# Substitutions in a minibinder against an ATP-grasp domain-containing protein

The target was an ATP-grasp domain-containing protein.

Target sequence: MRVGLITGNPGHPVLAAAAELLVRRGCRVEVVASGGSGASLADVYLLKARTPQALALARELEQRGAAVVNSAAATELCQDRVRMAELARGAGLPFATTVAAGRPAEIADPAYPFVVKSRHSRRHDLVALVDGAARLRELAQRWPEEEVVTQPYVPGSGWDQKLWVVDGQVFAARRRSELSSGDGGSADAGEWEPPAGLAALALRVGEVFGLEVYGVDLLDGVAEPVIVDVNAFPGVRGRPGAPEALAGLALRVAGARGRAGAPPG

Starting minibinder: MDVLIKNGFASLVIDPDFDEPTLQKVAKEVKKLAKDNGLTVKDAFLMSNGEAKFSIQLKDEEDKKRFKKVLKKIEKFLKKQQ

This is the structural model for those sequences.
Amino acid sequence: MRVGLITGNPGHPVLAAAAELLVRRGCRVEVVASGGSGASLADVYLLKARTPQALALARELEQRGAAVVNSAAATELCQDRVRMAELARGAGLPFATTVAAGRPAEIADPAYPFVVKSRHSRRHDLVALVDGAARLRELAQRWPEEEVVTQPYVPGSGWDQKLWVVDGQVFAARRRSELSSGDGGSADAGEWEPPAGLAALALRVGEVFGLEVYGVDLLDGVAEPVIVDVNAFPGVRGRPGAPEALAGLALRVAGARGRAGAPPG
Amino acid sequence: MDVLIKNGFASLVIDPDFDEPTLQKVAKEVKKLAKDNGLTVKDAFLMSNGEAKFSIQLKDEEDKKRFKKVLKKIEKFLKKQQ
């Protein structure tokens, strides 16, 4: 069985650990970095990259009949915060109000404080809390051409909820928000078993977005869950069991392709 | 770690997939190293995608020199955490 990695960082801990497990199971694990898809298809591709080049490669492989996880389309959807918010709210998910706002200088009638984010998420994109007009002017100077969205800032408990889902298995952590300098971080740092309703919500996100490996950012300290972001194929911050789930997902998807009678590429 | 300098600031992204306690320790150290060297951290976020992202103001060429020194200290600190 052959597993392709579409990544600019094959040494990323979650990929390296999953690759080791797959090799121990008798798989060949091959890196398909930029520039080529190779002559024969792998049985499954793991897509952990957000660049236009990686998405183009993933789409080319899919057009040749390859299984790619997550799909190029689902990965690209998670990079557009306007499309993400539209899909989530249209499906009845509790997603934070997310407003397409043009460039930062074009934000009209702001209600401080609020959060500004790049519409198209990427490495080195904009994510900022805007607490006043001086801050907004500063961001407009630093990011004059950036297409942005706004979300209301919701004062929380000072904690964030992070959920990761791999092959329907939910992993969770609760932590101090905004790189907190508070003394209480150690008291609640670590493993956290989410309420059943919250885990069910995280699983619904995968169904709605067509994702198998993803992260969900939620506000904490509010009466009802609020999703503020969804990430395709994130790092898992050393969560135990996540590499095993990822290896299992690769084998499951590759096995389903084999049952369809497709020859090994 | 990955760095982009533009429009009077540095964007720093750290994505080593550390566990939560280690990542918070790294974030505190990045903020401390910047402050101790006369730099202002404008934004600091821990993302669910595993990235820690920072925006650091670079007012002039002296700030860029300070930032280069801070980057070396951050790299050394990160290697100790791996």

All structures and effects on binding described here were computed predictions, not measurements.

## 1. F45L and N49V

For F45L with N49V, the model expected binding to hold, and the starting design remained the running best. Binder Leu45 kept contact with target Val127 but not Ala128. Binder Val49 lost target Pro234 but retained packing against Asn231 and a backbone hydrogen bond to Gly235, which needs no particular side chain.

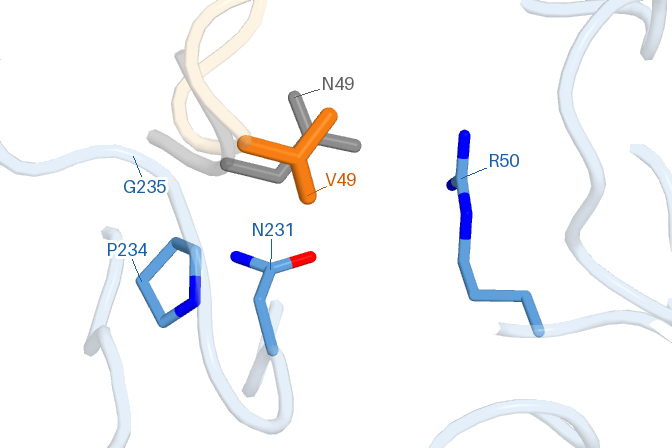
N49V near target Asn231, Pro234 and Gly235, with the old side chain gray, the new one orange and target residues blue. In every panel, a dashed line is a polar contact in that particular model; the text counts only contacts that most of the models share.

## 2. F9K, D19N and E20Y

F9K, D19N and E20Y probably made a worse binder and were dropped. Binder Tyr20 gained packing around target Trp164 but gave up the glutamate's salt bridges to Arg175 and Arg237. Binder Lys9 lost contact with target Arg142, while position 19 stayed peripheral. Making the binder more positive near these arginines may have been unfavorable.

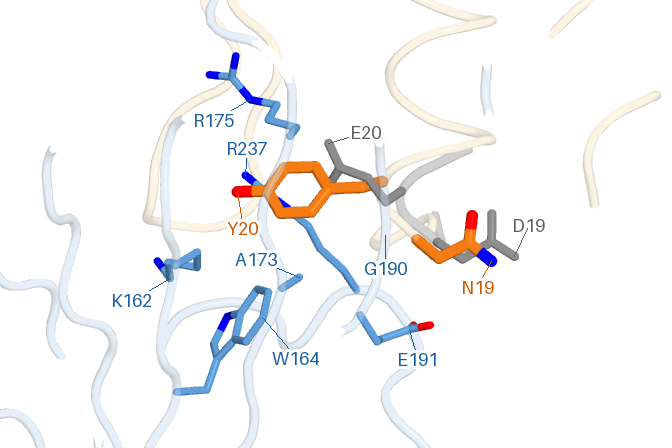
E20Y and D19N, with target Trp164, Arg175 and Arg237.

## 3. E20D

Introduced into the running best, E20D was predicted to preserve binding and was not adopted. The binder's shorter aspartate still paired with target Arg237 but no longer reached Arg175, suggesting that the Arg175 salt bridge was dispensable.

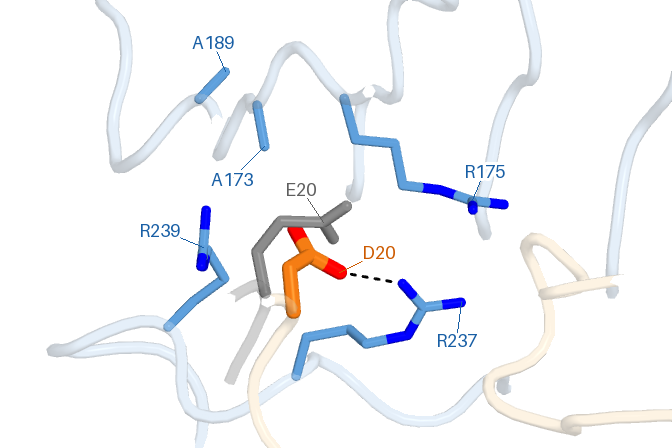
E20D near target Arg175 and Arg237.

## 4. P16D, K42E and E51H

P16D, K42E and E51H seemed to help in the model, and this variant became the running best. On the binder's third strand, Lys42 had paired with target Glu138, whereas Glu42 bridged to Arg135 and Arg142 despite the like charge nearby. Binder Asp16 made no stable contact, and His51 lost the salt bridge to target Arg50. The charge reversal was the likeliest contributor, although it was not tested alone.

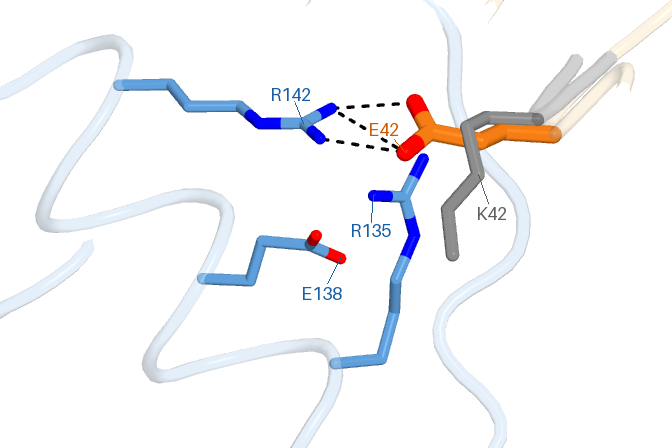
K42E beside target Arg135, Glu138 and Arg142.

## 5. M47F

For this binder, M47F improved predicted binding and was carried forward. Binder Phe47, at the end of the third strand, kept the backbone hydrogen bond to target Arg237 and added packing against Val127. The rigid ring probably fitted this nonpolar spot better than flexible methionine.

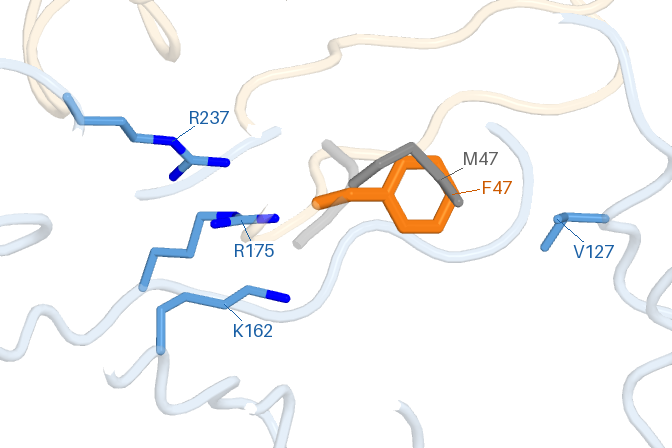
M47F with target Val127 and Arg237.

## 6. S11H, L46I and F47M

With S11H, L46I and F47M in place, modelled binding was far worse than for the running best, which was retained. Binder His11 lost the serine's hydrogen bond to target His124. Binder Ile46 lost backbone hydrogen bonds to target Lys162 and Arg175, and Met47 lost that to Arg237 while still touching Val127. Any of these could have contributed.

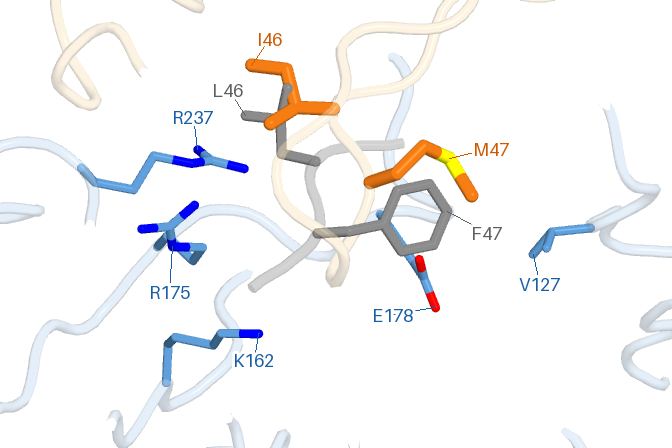
F47M and L46I among target Val127, Lys162, Arg175 and Arg237.

## 7. D43E

For D43E, the model expected binding to fall, and it was discarded. Binder Glu43 kept the salt bridge to target Arg135 but lost the hydrogen bond to the Leu129 backbone. Binder Leu46 and Ser48 also lost backbone hydrogen bonds, so the extra methylene may have displaced the strand.

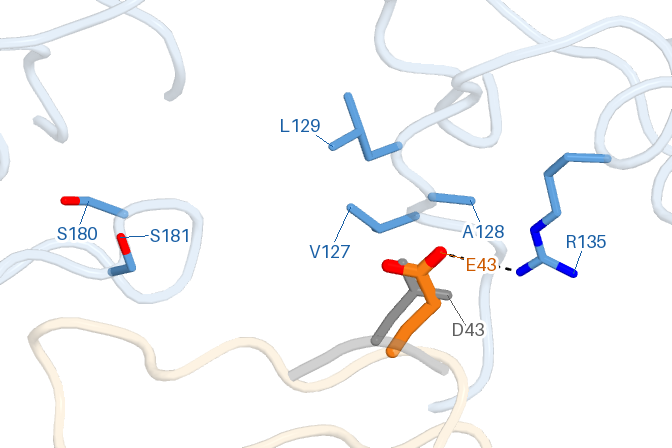
D43E beside target Ala128, Leu129 and Arg135.

## 8. G8K, L46N and Q57E

G8K, L46N and Q57E probably weakened binding and were not kept. Binder Lys8 lost the glycine's backbone hydrogen bond to target Arg142, and Glu57 found no lasting partner. Polar Asn46 in the binder only grazed target Arg175, against which leucine had packed, and lost its backbone hydrogen bonds. Leucine may have helped seat this strand.

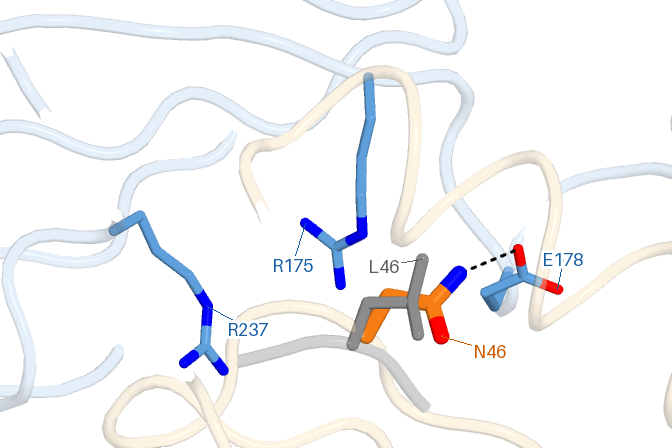
L46N near target Arg175 and Glu178.

## 9. N7W, K31Y and F45S

Built into the running best, N7W, K31Y and F45S greatly loosened predicted binding and were rejected. Binder Ser45 gave up the phenylalanine's packing against target Val127, Ala128 and Leu179. Binder Tyr31 lost a salt bridge to target Glu178, while Trp7 gained contact with Gln141. Since leucine had been tolerated at position 45, the loss of nonpolar bulk was a plausible cause.

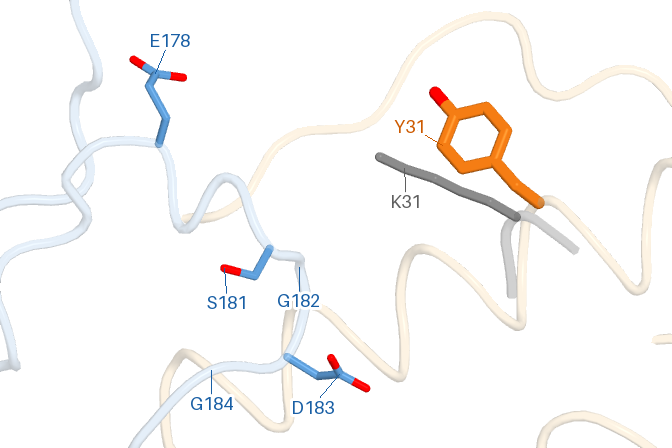
K31Y near target Glu178.

## 10. S11H and F18L

S11H with F18L seemed to hurt badly in the model, leaving the running best unchanged. Binder His11 again lost the hydrogen bond and packing with target His124. Binder position 18 only brushed target Arg237 with either side chain, making S11H the likelier cause.

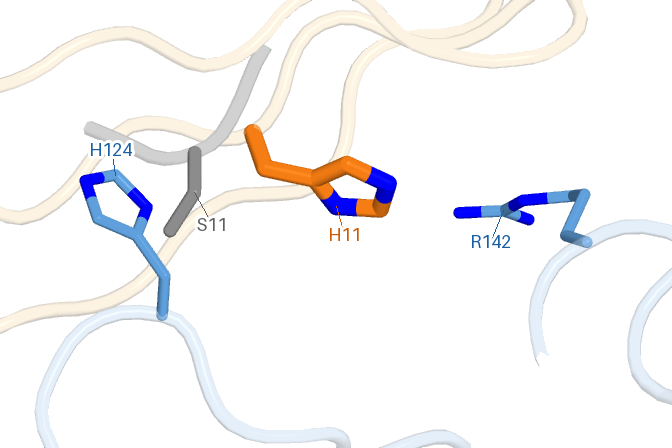
S11H with target His124 and Arg142.

## 11. F18L, Q24K and E42K

For this binder, F18L, Q24K and E42K hindered predicted binding and were set aside. Binder Lys42 returned to target Glu138, giving up Arg135 and Arg142, and Lys24 lost the glutamine's packing against Arg175 and Ala189. Binder Leu18 gained a backbone hydrogen bond to target Arg237. The result was consistent with these arginine-rich surfaces disfavoring added positive charge.

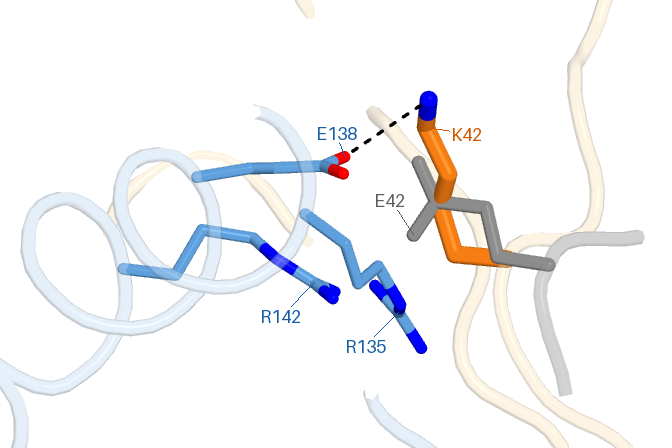
E42K beside target Arg135, Glu138 and Arg142.

## 12. S11H

With S11H alone, the target was predicted to be engaged far less well than by the running best, so serine stayed. Beyond the lost hydrogen bond to target His124, binder Gly8 and Glu42 lost interactions with Arg142, and Phe9 came off Trp143. The larger ring probably did not fit where the small hydroxyl had. This substitution could by itself account for the large drops in variants 6 and 10.

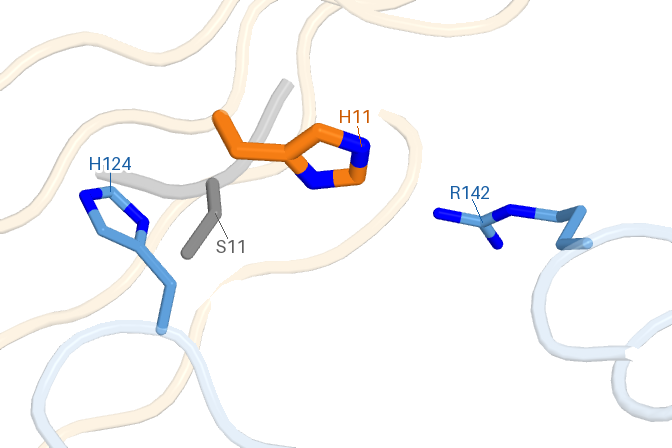
S11H as a single substitution, with target His124 and Arg142.

## 13. Q24N and K31Q

For Q24N with K31Q, the model expected binding to hold, and neither was adopted. In the binder's first helix, Asn24 kept contact with target Ala189 but not Arg175, and Gln31 lost the salt bridge to Glu178. These contacts were either minor or offset by new ones, such as binder Pro21 against target Gly190.

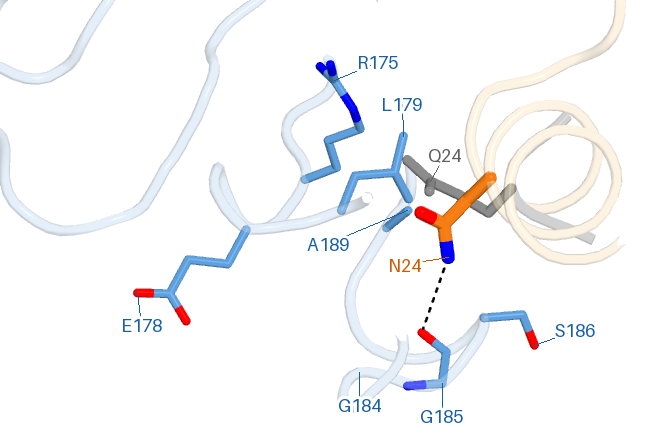
Q24N near target Arg175 and Ala189.

## 14. F18L

F18L was probably neutral and was not retained. This binder loop residue made only marginal contact with target Arg237 before and after. Its neutrality pointed to Q24K, E42K or both as the source of the decline in variant 11.

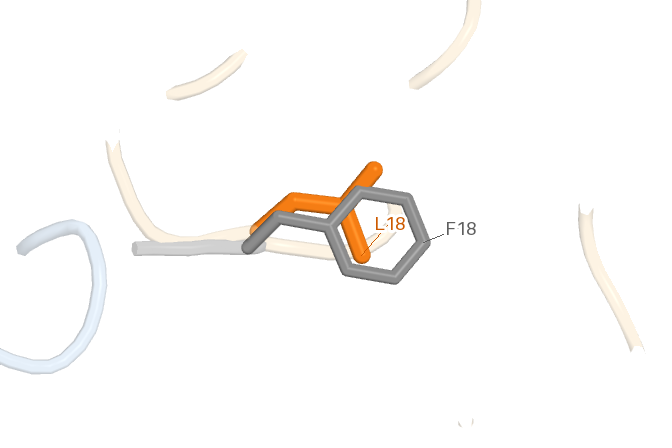
F18L, with no target residue close enough to be drawn.

## 15. D2E, D43N and A44H

Added to the running best, D2E, D43N and A44H loosened predicted binding and were dropped. Binder Glu2 kept its salt bridge to target Arg123 but lost His124. Uncharged Asn43 in the binder lost both the salt bridge to target Arg135 and the hydrogen bond to Leu129, while His44 contributed little. Together with D43E, this suggested that both length and charge mattered at position 43.

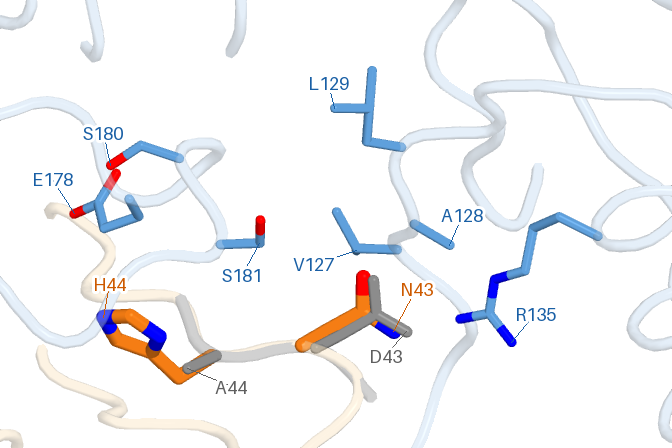
D43N and A44H near target Leu129, Arg135 and Glu178.

## 16. N49W

N49W seemed to hurt in the model and was discarded. In the binder loop, tryptophan added packing against target Trp164 and Pro234 to the existing Asn231 contact. However, binder Glu42, Asp43 and Leu46 lost polar interactions with target Arg135, Leu129 and Lys162, respectively. The bulky ring may have shifted the preceding strand, a cost not seen with valine.

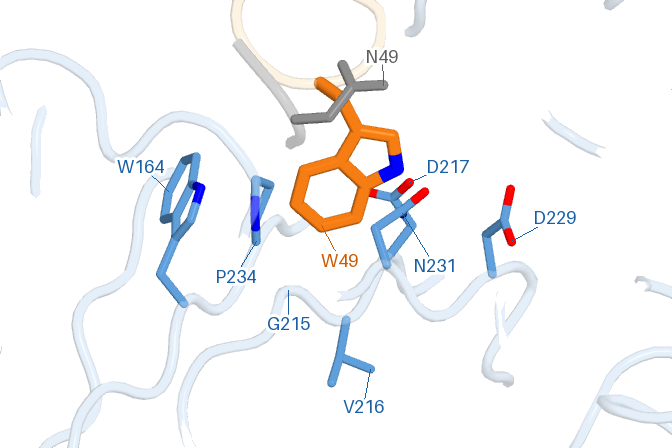
N49W among target Trp164, Asn231 and Pro234.

## 17. Q24Y and H51E

For this binder, Q24Y with H51E helped predicted binding, giving a new running best. Binder Tyr24 packed against target Arg175 and Ala189 as glutamine had, perhaps over a broader surface. Binder Glu51 replaced a loosely engaged histidine and formed salt bridges to target Arg50 and Arg123. These offered the clearer explanation, although the substitutions were not separated.

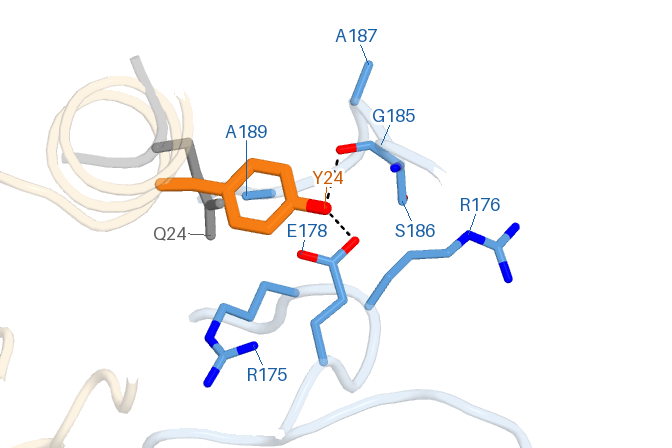
Q24Y beside target Arg175 and Ala189.

## Final design and preferences of the target

Variant 17 was the overall best, with a confidently modelled interface and far better predicted binding than the start. It carried P16D, Q24Y, K42E and M47F, with position 51 restored to glutamate.

Final sequence: MDVLIKNGFASLVIDDDFDEPTLYKVAKEVKKLAKDNGLTVEDAFLFSNGEAKFSIQLKDEEDKKRFKKVLKKIEKFLKKQQ

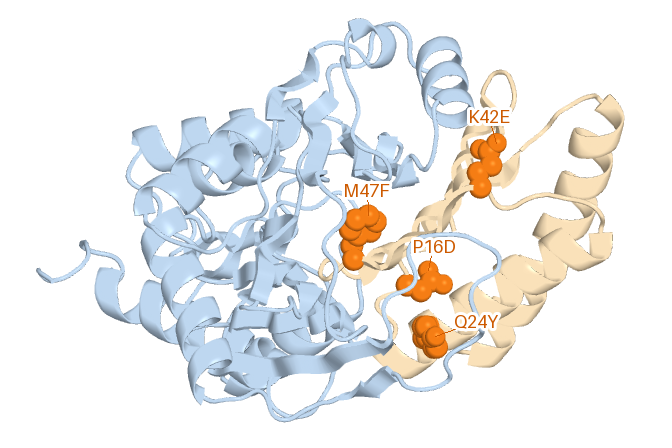
The final complex, with the target pale blue, the binder pale orange and side chains that differ from the start as orange spheres.

The predictions favored acidic binder residues facing the target's arginines: Glu42 at Arg135 and Arg142, Asp43 at Arg135, and Glu51 at Arg50 and Arg123. They also favored small, hydrogen-bonding Ser11 against target His124. Nonpolar packing came from binder Phe45 and Phe47 around target Val127, and from Leu46 and Tyr24 against Arg175. Of the retained substitutions, only M47F was shown to improve predicted binding on its own.

The predictions argued most strongly against histidine at binder position 11, and also against glutamate at 43 and tryptophan at 49. Less certain, because they came from combined substitutions, were the warnings against lysine near the target's arginines and polar residues at binder positions 45 and 46. Conservative changes at binder positions 18 and 20 were tolerated. Overall, the model favored matching charge and adding packing without disturbing the hydrogen bonds of the binder's third strand and the loop after it.